# Side-chain swaps in a minibinder against ThiS

A loop glutamate, set beside a patch of alanine, valine and leucine, marks this binding site on ThiS, a sulfur carrier protein from Streptomyces.

Target sequence: MNVPLNVPPVNTPAADAPPAAGPQVRVSVNGEPRGIAPGTTLDVLVTGFTSAPSGVAAAVNETVVPRGFWPRTALADGDRVEILTAVQGG

Starting binder, 85 residues: SPLYFLIRFKGFVVGIWDDEKDEYIGNPVNIDLKELIKEIKKRVKKIKGKDGTEKFTYTDKDGTIVDVEIEWKNNRPKVLLEINQ

The two are predicted to dock like this:
Amino acid sequence: MNVPLNVPPVNTPAADAPPAAGPQVRVSVNGEPRGIAPGTTLDVLVTGFTSAPSGVAAAVNETVVPRGFWPRTALADGDRVEILTAVQGG
Amino acid sequence: SPLYFLIRFKGFVVGIWDDEKDEYIGNPVNIDLKELIKEIKKRVKKIKGKDGTEKFTYTDKDGTIVDVEIEWKNNRPKVLLEINQ
Repeated sequence: MNVPLNVPPVNTPAADAPPAAGPQVRVSVNGEPRGIAPGTTLDVLVTGFTSAPSGVAAAVNETVVPRGFWPRTALADGDRVEILTAVQGG
Repeated sequence: SPLYFLIRFKGFVVGIWDDEKDEYIGNPVNIDLKELIKEIKKRVKKIKGKDGTEKFTYTDKDGTIVDVEIEWKNNRPKVLLEINQ
């Protein structure tokens, strides 16, 4: 048996890093806290917020993001997202 | 290049102007958006390429006061409107 390797460490997981509560990015959507997966882009977030095919606008941190840029706009922890639709709330 | 405005009232975002689509999306506002947008476009044109912030006040015919902030940075304007009344 060829076991020339080091024996695995006995107590490797003694790290003192805080446990992950889940690898989530925390944003707000229209003022409401929401956890999202890391790497979530604005187009994904909007699709999860409304099914409207048109008449939707979005802004991140008080900057409007044009629809063509949504798929390339990754959301970061602490981002403030506003999503408006033409028929919201009346 | 097209402009996009974020419109706030009483601390809430109530609307977005999408200049690419010539479209307002949001809750109705009691201001003359067409005239205000013309004024904003004139000012953005004047400051294009000059990083910095310009602020002005617009008063519509009914006395509604709108504070406008235009920030030019990274070849892009950021336009915020705060309706005060």

All structures and effects on binding here come from computation, not experiment.

The glutamate is target Glu62. At the start, binder Arg8 and Lys78 form salt bridges with it, and binder Leu6 rests against it. Binder Tyr4, Ile16 and Ile25 cover the neighboring nonpolar surface. Every swap is in the binder, and each design is compared with the reference, the best design up to that point.

## 1. Lys78His

From what the model says, Lys78His likely diminishes binding. Lys78 lies along target Glu62 and pairs with its charge, whereas the histidine variant cannot be placed reliably. A shorter, mostly neutral side chain probably cannot keep that pairing.

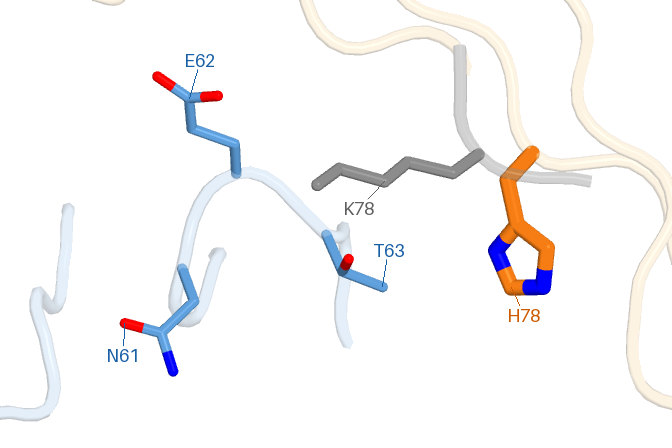
Lys78His near target Asn61, Glu62 and Thr63, with the old side chain gray, the new one orange and the target blue. Dashes in these pictures mark polar contacts in a single prediction; some don't hold up in repeat predictions, and the text doesn't count them.

## 2. Ile16Leu + Glu23His

With Ile16Leu + Glu23His in place, the binder is predicted to bind worse. Ile16 nestles among target Ala57, Ala58, Val64 and Leu84, while Glu23 has no lasting contact. The variant's placement is uncertain. Leucine's different branching may fit the patch poorly, but neither swap is isolated.

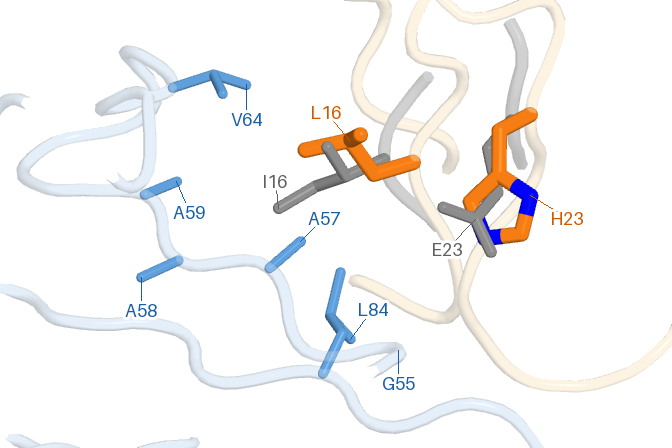
Ile16Leu + Glu23His, with target Ala57, Ala58, Val64 and Leu84.

## 3. Ile25Ser + Lys78Tyr + Leu80His

Under Ile25Ser + Lys78Tyr + Leu80His, predicted affinity moves downward. Ile25 spans target Gly55, Val56, Ala57, Leu84 and Thr85, and Leu80 only grazes Glu62. No dependable complex emerges. Serine presumably covers less nonpolar surface, and tyrosine cannot supply the lysine's charge.

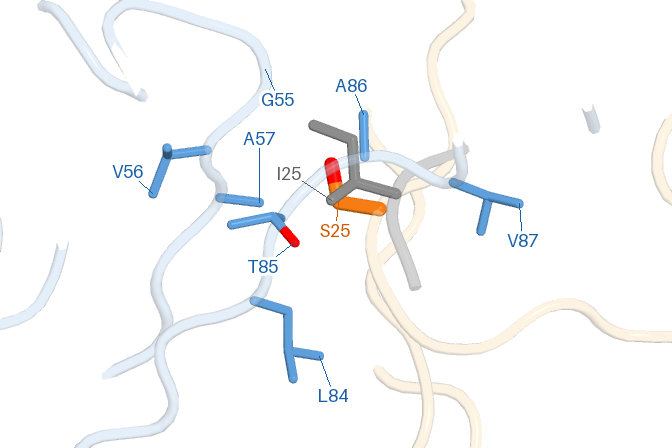
Ile25Ser beside target Gly55 to Ala57 and Leu84 to Val87.

## 4. Tyr4Asn + Lys78Glu + Leu80Tyr

The computed verdict on Tyr4Asn + Lys78Glu + Leu80Tyr is strongly detrimental. The swaps remove the ring that lies on target Val64 and Pro66 and reverse a charge facing Glu62. Lost packing and repulsion are both plausible, though the new geometry is unresolved.

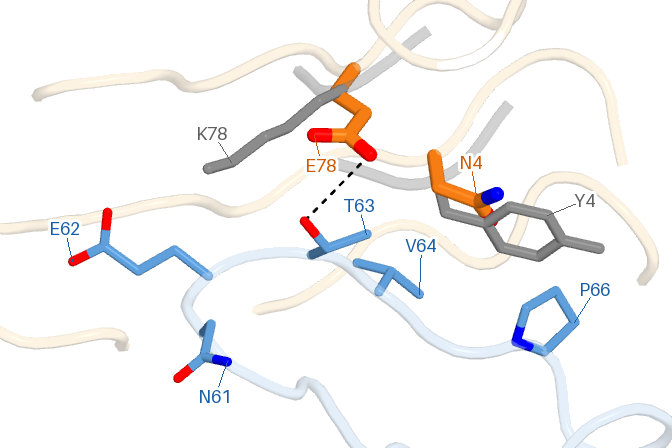
Tyr4Asn + Lys78Glu, with target Glu62, Val64 and Pro66.

## 5. Ile16Leu + Ile25Val

The model suggests that Ile16Leu + Ile25Val weakens binding. Both isoleucines touch target Ala57 and Leu84, and the variant finds no clear position. Since the replacements are also hydrophobic, shape and reach seem to matter here.

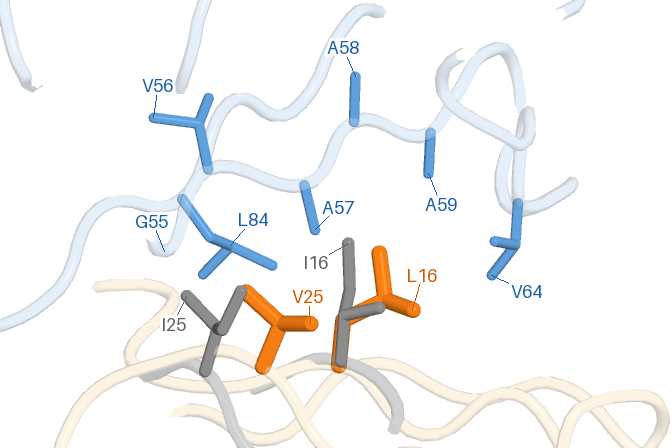
Ile16Leu + Ile25Val against target Gly55 to Ala59, Val64 and Leu84.

## 6. Lys78Arg + Leu80Ile

With Lys78Arg + Leu80Ile, the binder is predicted to bind better. Position 78 trades its salt bridge for packing against target Thr63, and Ile80 settles onto Glu62, which leucine only brushes. Binder Pro28 also gains contact with target Val87. The added packing may explain the gain, and both swaps enter the reference.

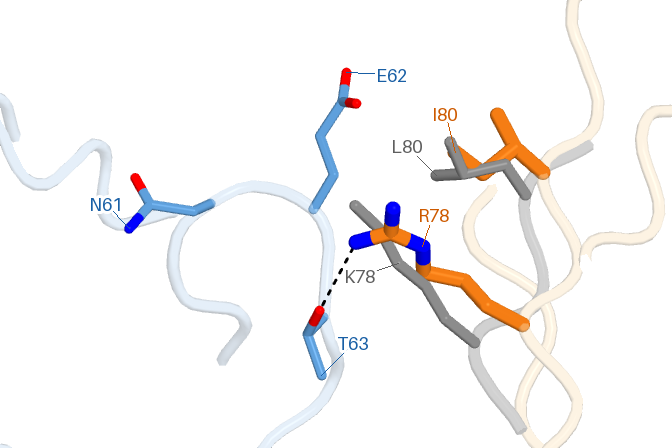
Lys78Arg + Leu80Ile beside target Asn61, Glu62 and Thr63.

## 7. Arg78Tyr

Under Arg78Tyr, modelled affinity falls. Tyrosine still meets target Thr63, but binder Ile80 loses its contact with Glu62. A neutral ring may hold this acidic loop less well than arginine does.

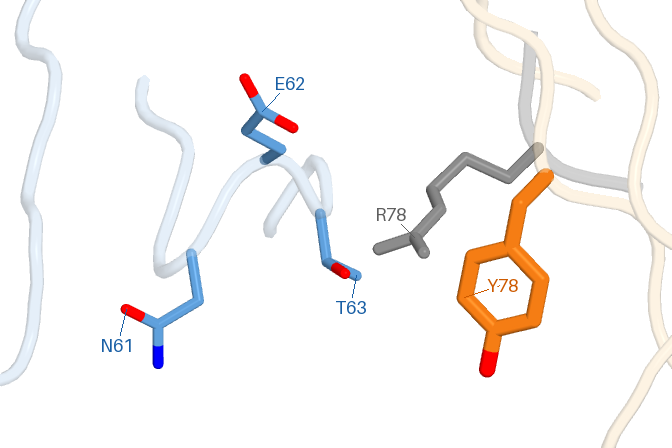
Arg78Tyr beside target Asn61, Glu62 and Thr63.

## 8. Arg78Leu

For Arg78Leu, the predicted verdict is severely detrimental. Arginine's contact with target Thr63 gives way to a complex too uncertain to read. Together with the tyrosine result, this suggests that nonpolar bulk cannot replace a long, positive side chain here.

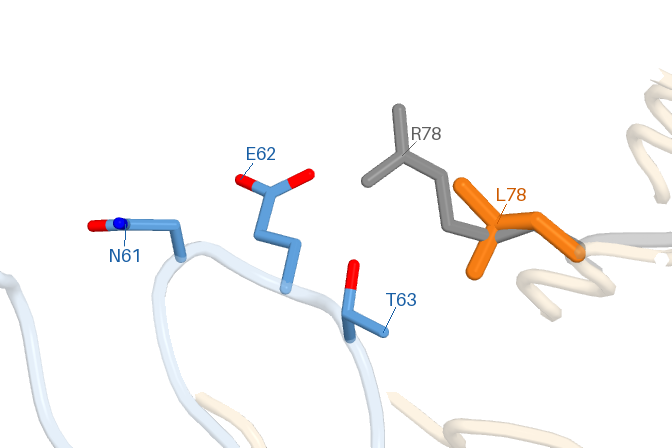
Arg78Leu near target Asn61, Glu62 and Thr63.

## 9. Ile37Ser

According to the model, Ile37Ser likely enhances binding greatly. The position lies in the binder's first helix, and neither side chain holds a contact with the target, so the interface does not explain the gain. Ser37 is carried forward.

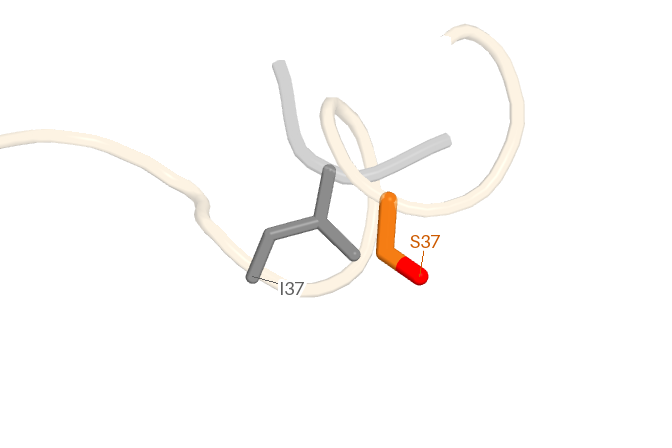
Ile37Ser, with no target residue close enough to draw.

## 10. Arg8Ser + Asn27Arg + Ile80Val

With Arg8Ser + Asn27Arg + Ile80Val in place, the binder is expected to bind far worse. Arg8 and Ile80 both engage target Glu62, while Asn27 sits in a loop with no regular partner. The variant has no trustworthy placement, but removing a charge and trimming the packing around one glutamate could be costly.

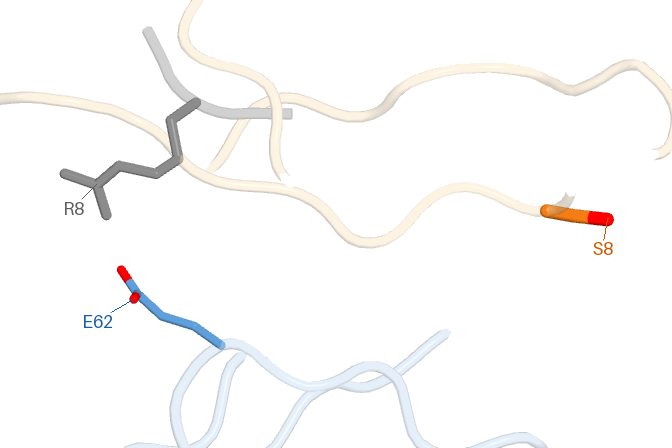
Arg8Ser near target Glu62, with the variant laid onto the earlier design's pose.

## 11. Arg8Ala + Val13Leu + Asn27Phe

Under Arg8Ala + Val13Leu + Asn27Phe, computed affinity drops sharply. Alanine cannot bridge to target Glu62, and leucine adds bulk where Val13 meets Glu82. The new contacts cannot be read. This design and the previous one both lose Arg8, but both also alter Asn27, so the cause stays open.

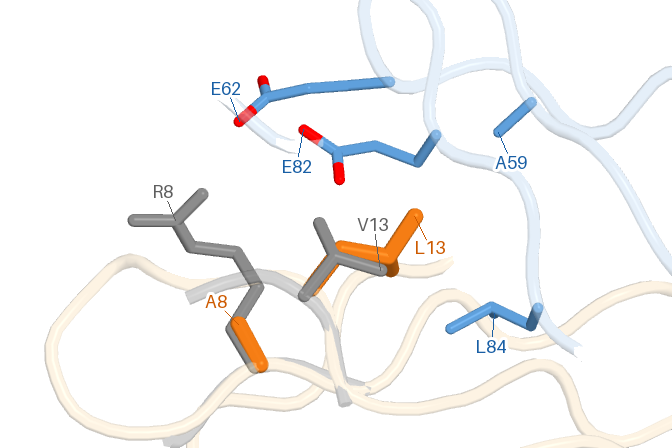
Arg8Ala + Val13Leu overlaid on the earlier design's pose, with target Ala59, Glu62, Glu82 and Leu84.

## 12. Glu54Ile

The modelled verdict on Glu54Ile is essentially inconsequential. Neither residue at this fourth-strand position engages the target steadily, which fits the lack of effect. The reference keeps Glu54.

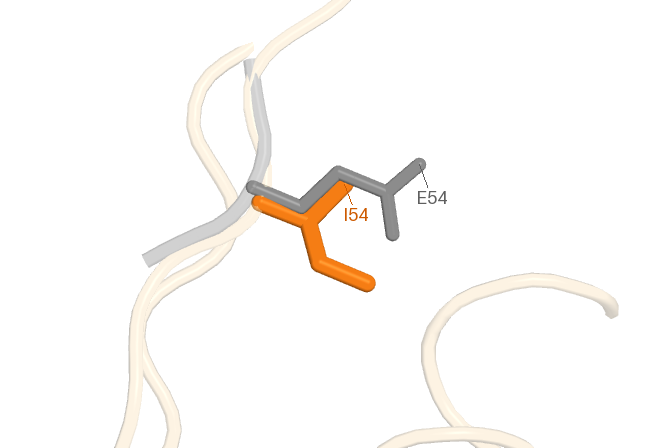
Glu54Ile, with no target residue near enough to show.

## 13. Arg8Lys + Ile40Val + Gly52Lys

From what the model says, Arg8Lys + Ile40Val + Gly52Lys likely enhances binding. Lys8 keeps the salt bridge to target Glu62, while positions 40 and 52 have no stable target contact before or after. Lysine appears to be an adequate partner, but the contacts do not reveal which swap helps. All three join the reference.

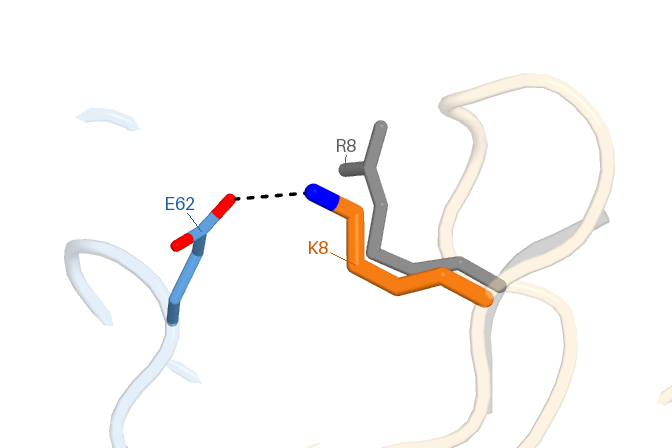
Arg8Lys beside target Glu62.

## 14. Tyr4Pro + Ile16Met + Arg78Val

With Tyr4Pro + Ile16Met + Arg78Val, predicted binding is far worse. In the current reference, Arg78 forms a salt bridge with target Glu62, hydrogen-bonds to its backbone and touches Thr63. Valine keeps only the last of these. Pro4 retains target Val64 but loses Pro66, and proline may also disturb the first strand. Met16 adds contacts with target Ala59 and Glu82, yet the wider reach does not rescue the combination.

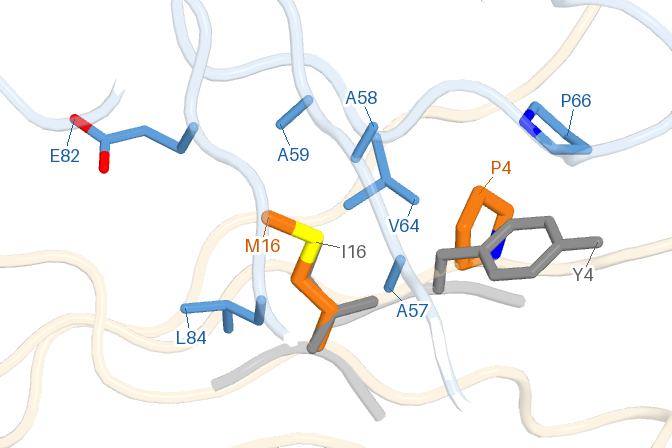
Tyr4Pro + Ile16Met, with target Ala57 to Ala59, Val64, Pro66, Glu82 and Leu84.

## 15. Tyr4Arg

Under Tyr4Arg, predicted affinity moves steeply downward. Arginine reaches target Val64 and Pro66 just as tyrosine does, so the difference probably lies in the kind of contact. A flat aromatic ring suits valine and proline better than a flexible, charged chain.

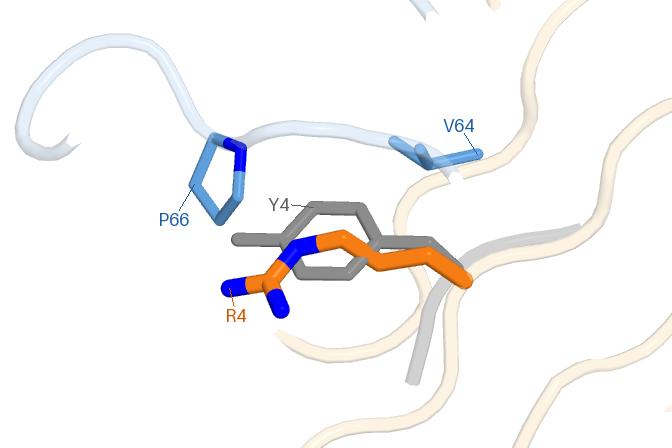
Tyr4Arg against target Val64 and Pro66.

## 16. Ile25Phe

For Ile25Phe, the computed verdict is about neutral. The ring keeps isoleucine's partners and adds target Ala86. Binder Gly26 gains a backbone hydrogen bond with target Thr85, and binder Pro28 and Lys8 settle against Val87 and Glu62, respectively. Binder Ile80, however, lets go of Glu62, which may offset these gains. The reference keeps Ile25.

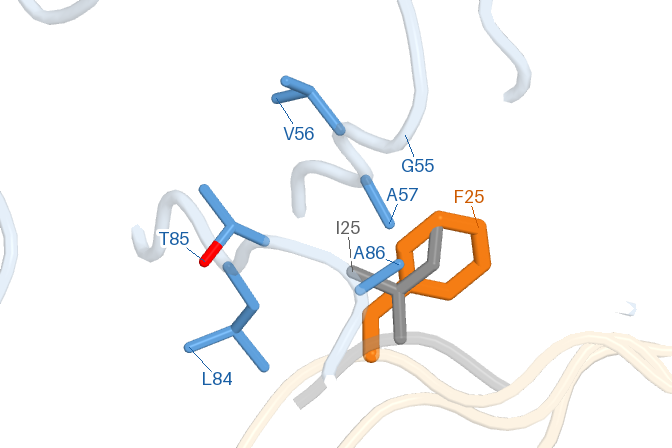
Ile25Phe among target Gly55 to Ala57 and Leu84 to Ala86.

## 17. Leu6Ile + Val13Ile

The model indicates that Leu6Ile + Val13Ile likely diminishes binding. Ile6 adds target Thr63 to its contacts with Glu62 and Val64. Ile13 keeps target Glu82 but loses Leu84, which Val13 touches in the reference. That lost nonpolar contact may matter, though either swap could be responsible.

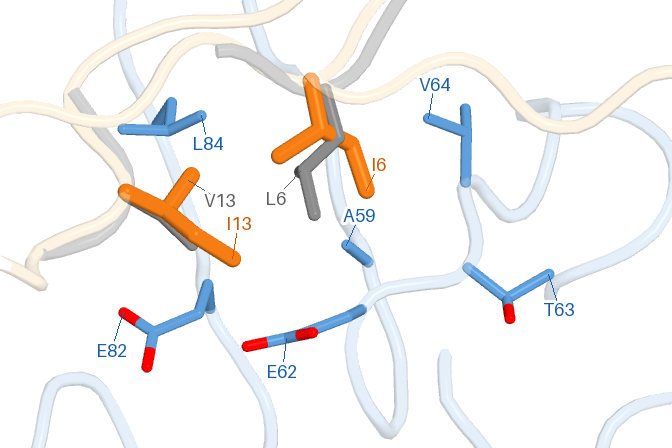
Leu6Ile + Val13Ile, with target Glu62 to Val64, Glu82 and Leu84.

## 18. Ile25Leu + Pro28Val

With Ile25Leu + Pro28Val in place, the binder is expected to bind much worse. Leu25 picks up target Ala86 but gives up Leu84 and Thr85. Pro28 skims target Val87, whereas valine only brushes Gly89 and Gly90. Uncovering the target strand or loosening the binder loop could each contribute.

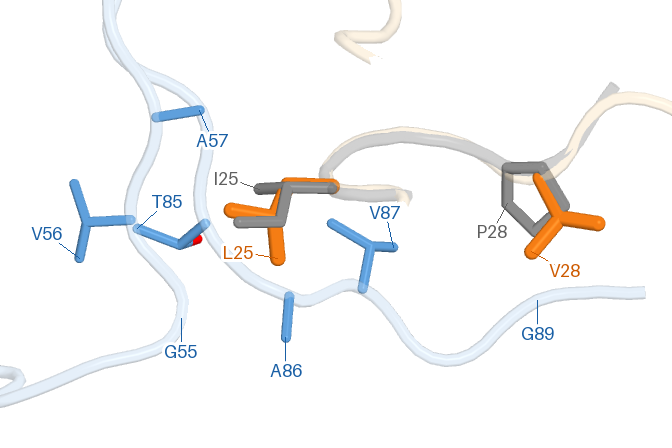
Ile25Leu + Pro28Val, with target Gly55 to Ala57, Thr85 to Val87 and Gly89.

## 19. Leu6Val + Gly15Ile + Ile16Leu

Under Leu6Val + Gly15Ile + Ile16Leu, modelled affinity falls a long way. Valine shortens a side chain lying on target Glu62 and Val64, and isoleucine adds bulk where Gly15 just reaches target Leu84. No reliable complex results, so crowding is only a guess. Every design containing Ile16Leu fares worse, but that swap never appears alone.

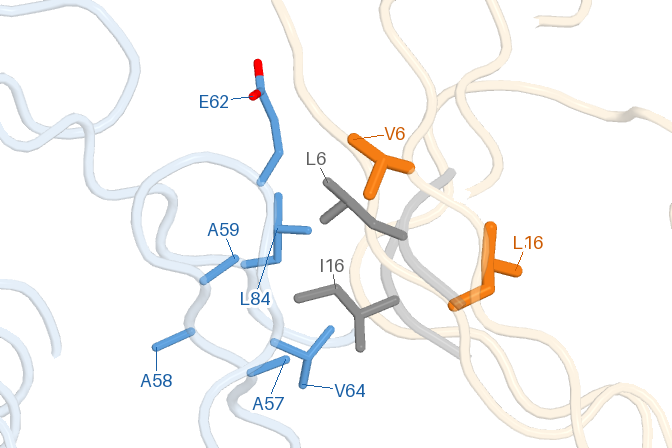
Leu6Val + Ile16Leu, with target Ala57 to Ala59, Glu62, Val64 and Leu84.

## What the predictions favor

The best overall is design 13, which carries Arg8Lys + Ile37Ser + Ile40Val + Gly52Lys + Lys78Arg + Leu80Ile. It is predicted to bind far better than the start, with a confidently modelled interface.

Final sequence: SPLYFLIKFKGFVVGIWDDEKDEYIGNPVNIDLKELSKEVKKRVKKIKGKDKTEKFTYTDKDGTIVDVEIEWKNNRPRVILEINQ

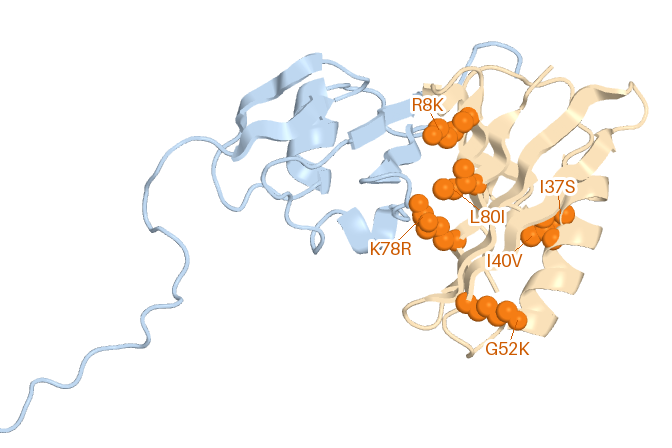
The final complex, with the target pale blue, the binder pale orange and side chains that differ from the start as orange spheres.

The predictions favor surrounding target Glu62 with long, positive side chains, Lys8 and Arg78, supported by aliphatic packing from Leu6 and Ile80. On the nonpolar surface, they favor an aromatic Tyr4 over target Val64 and Pro66, a compact Val13 against Glu82 and Leu84, and Ile16 and Ile25 around Ala57 and Leu84. Phenylalanine is tolerated at position 25. Ser37 is also worth keeping, although no contact explains its benefit.

They argue against removing the positive charge at position 78 or replacing the ring at position 4 with arginine. Less firmly, because the evidence comes from combined swaps, they disfavor small neutral residues at position 8, leucine at 16 or 25, and shorter side chains at 25. Extra contacts alone do not ensure better predicted binding to ThiS.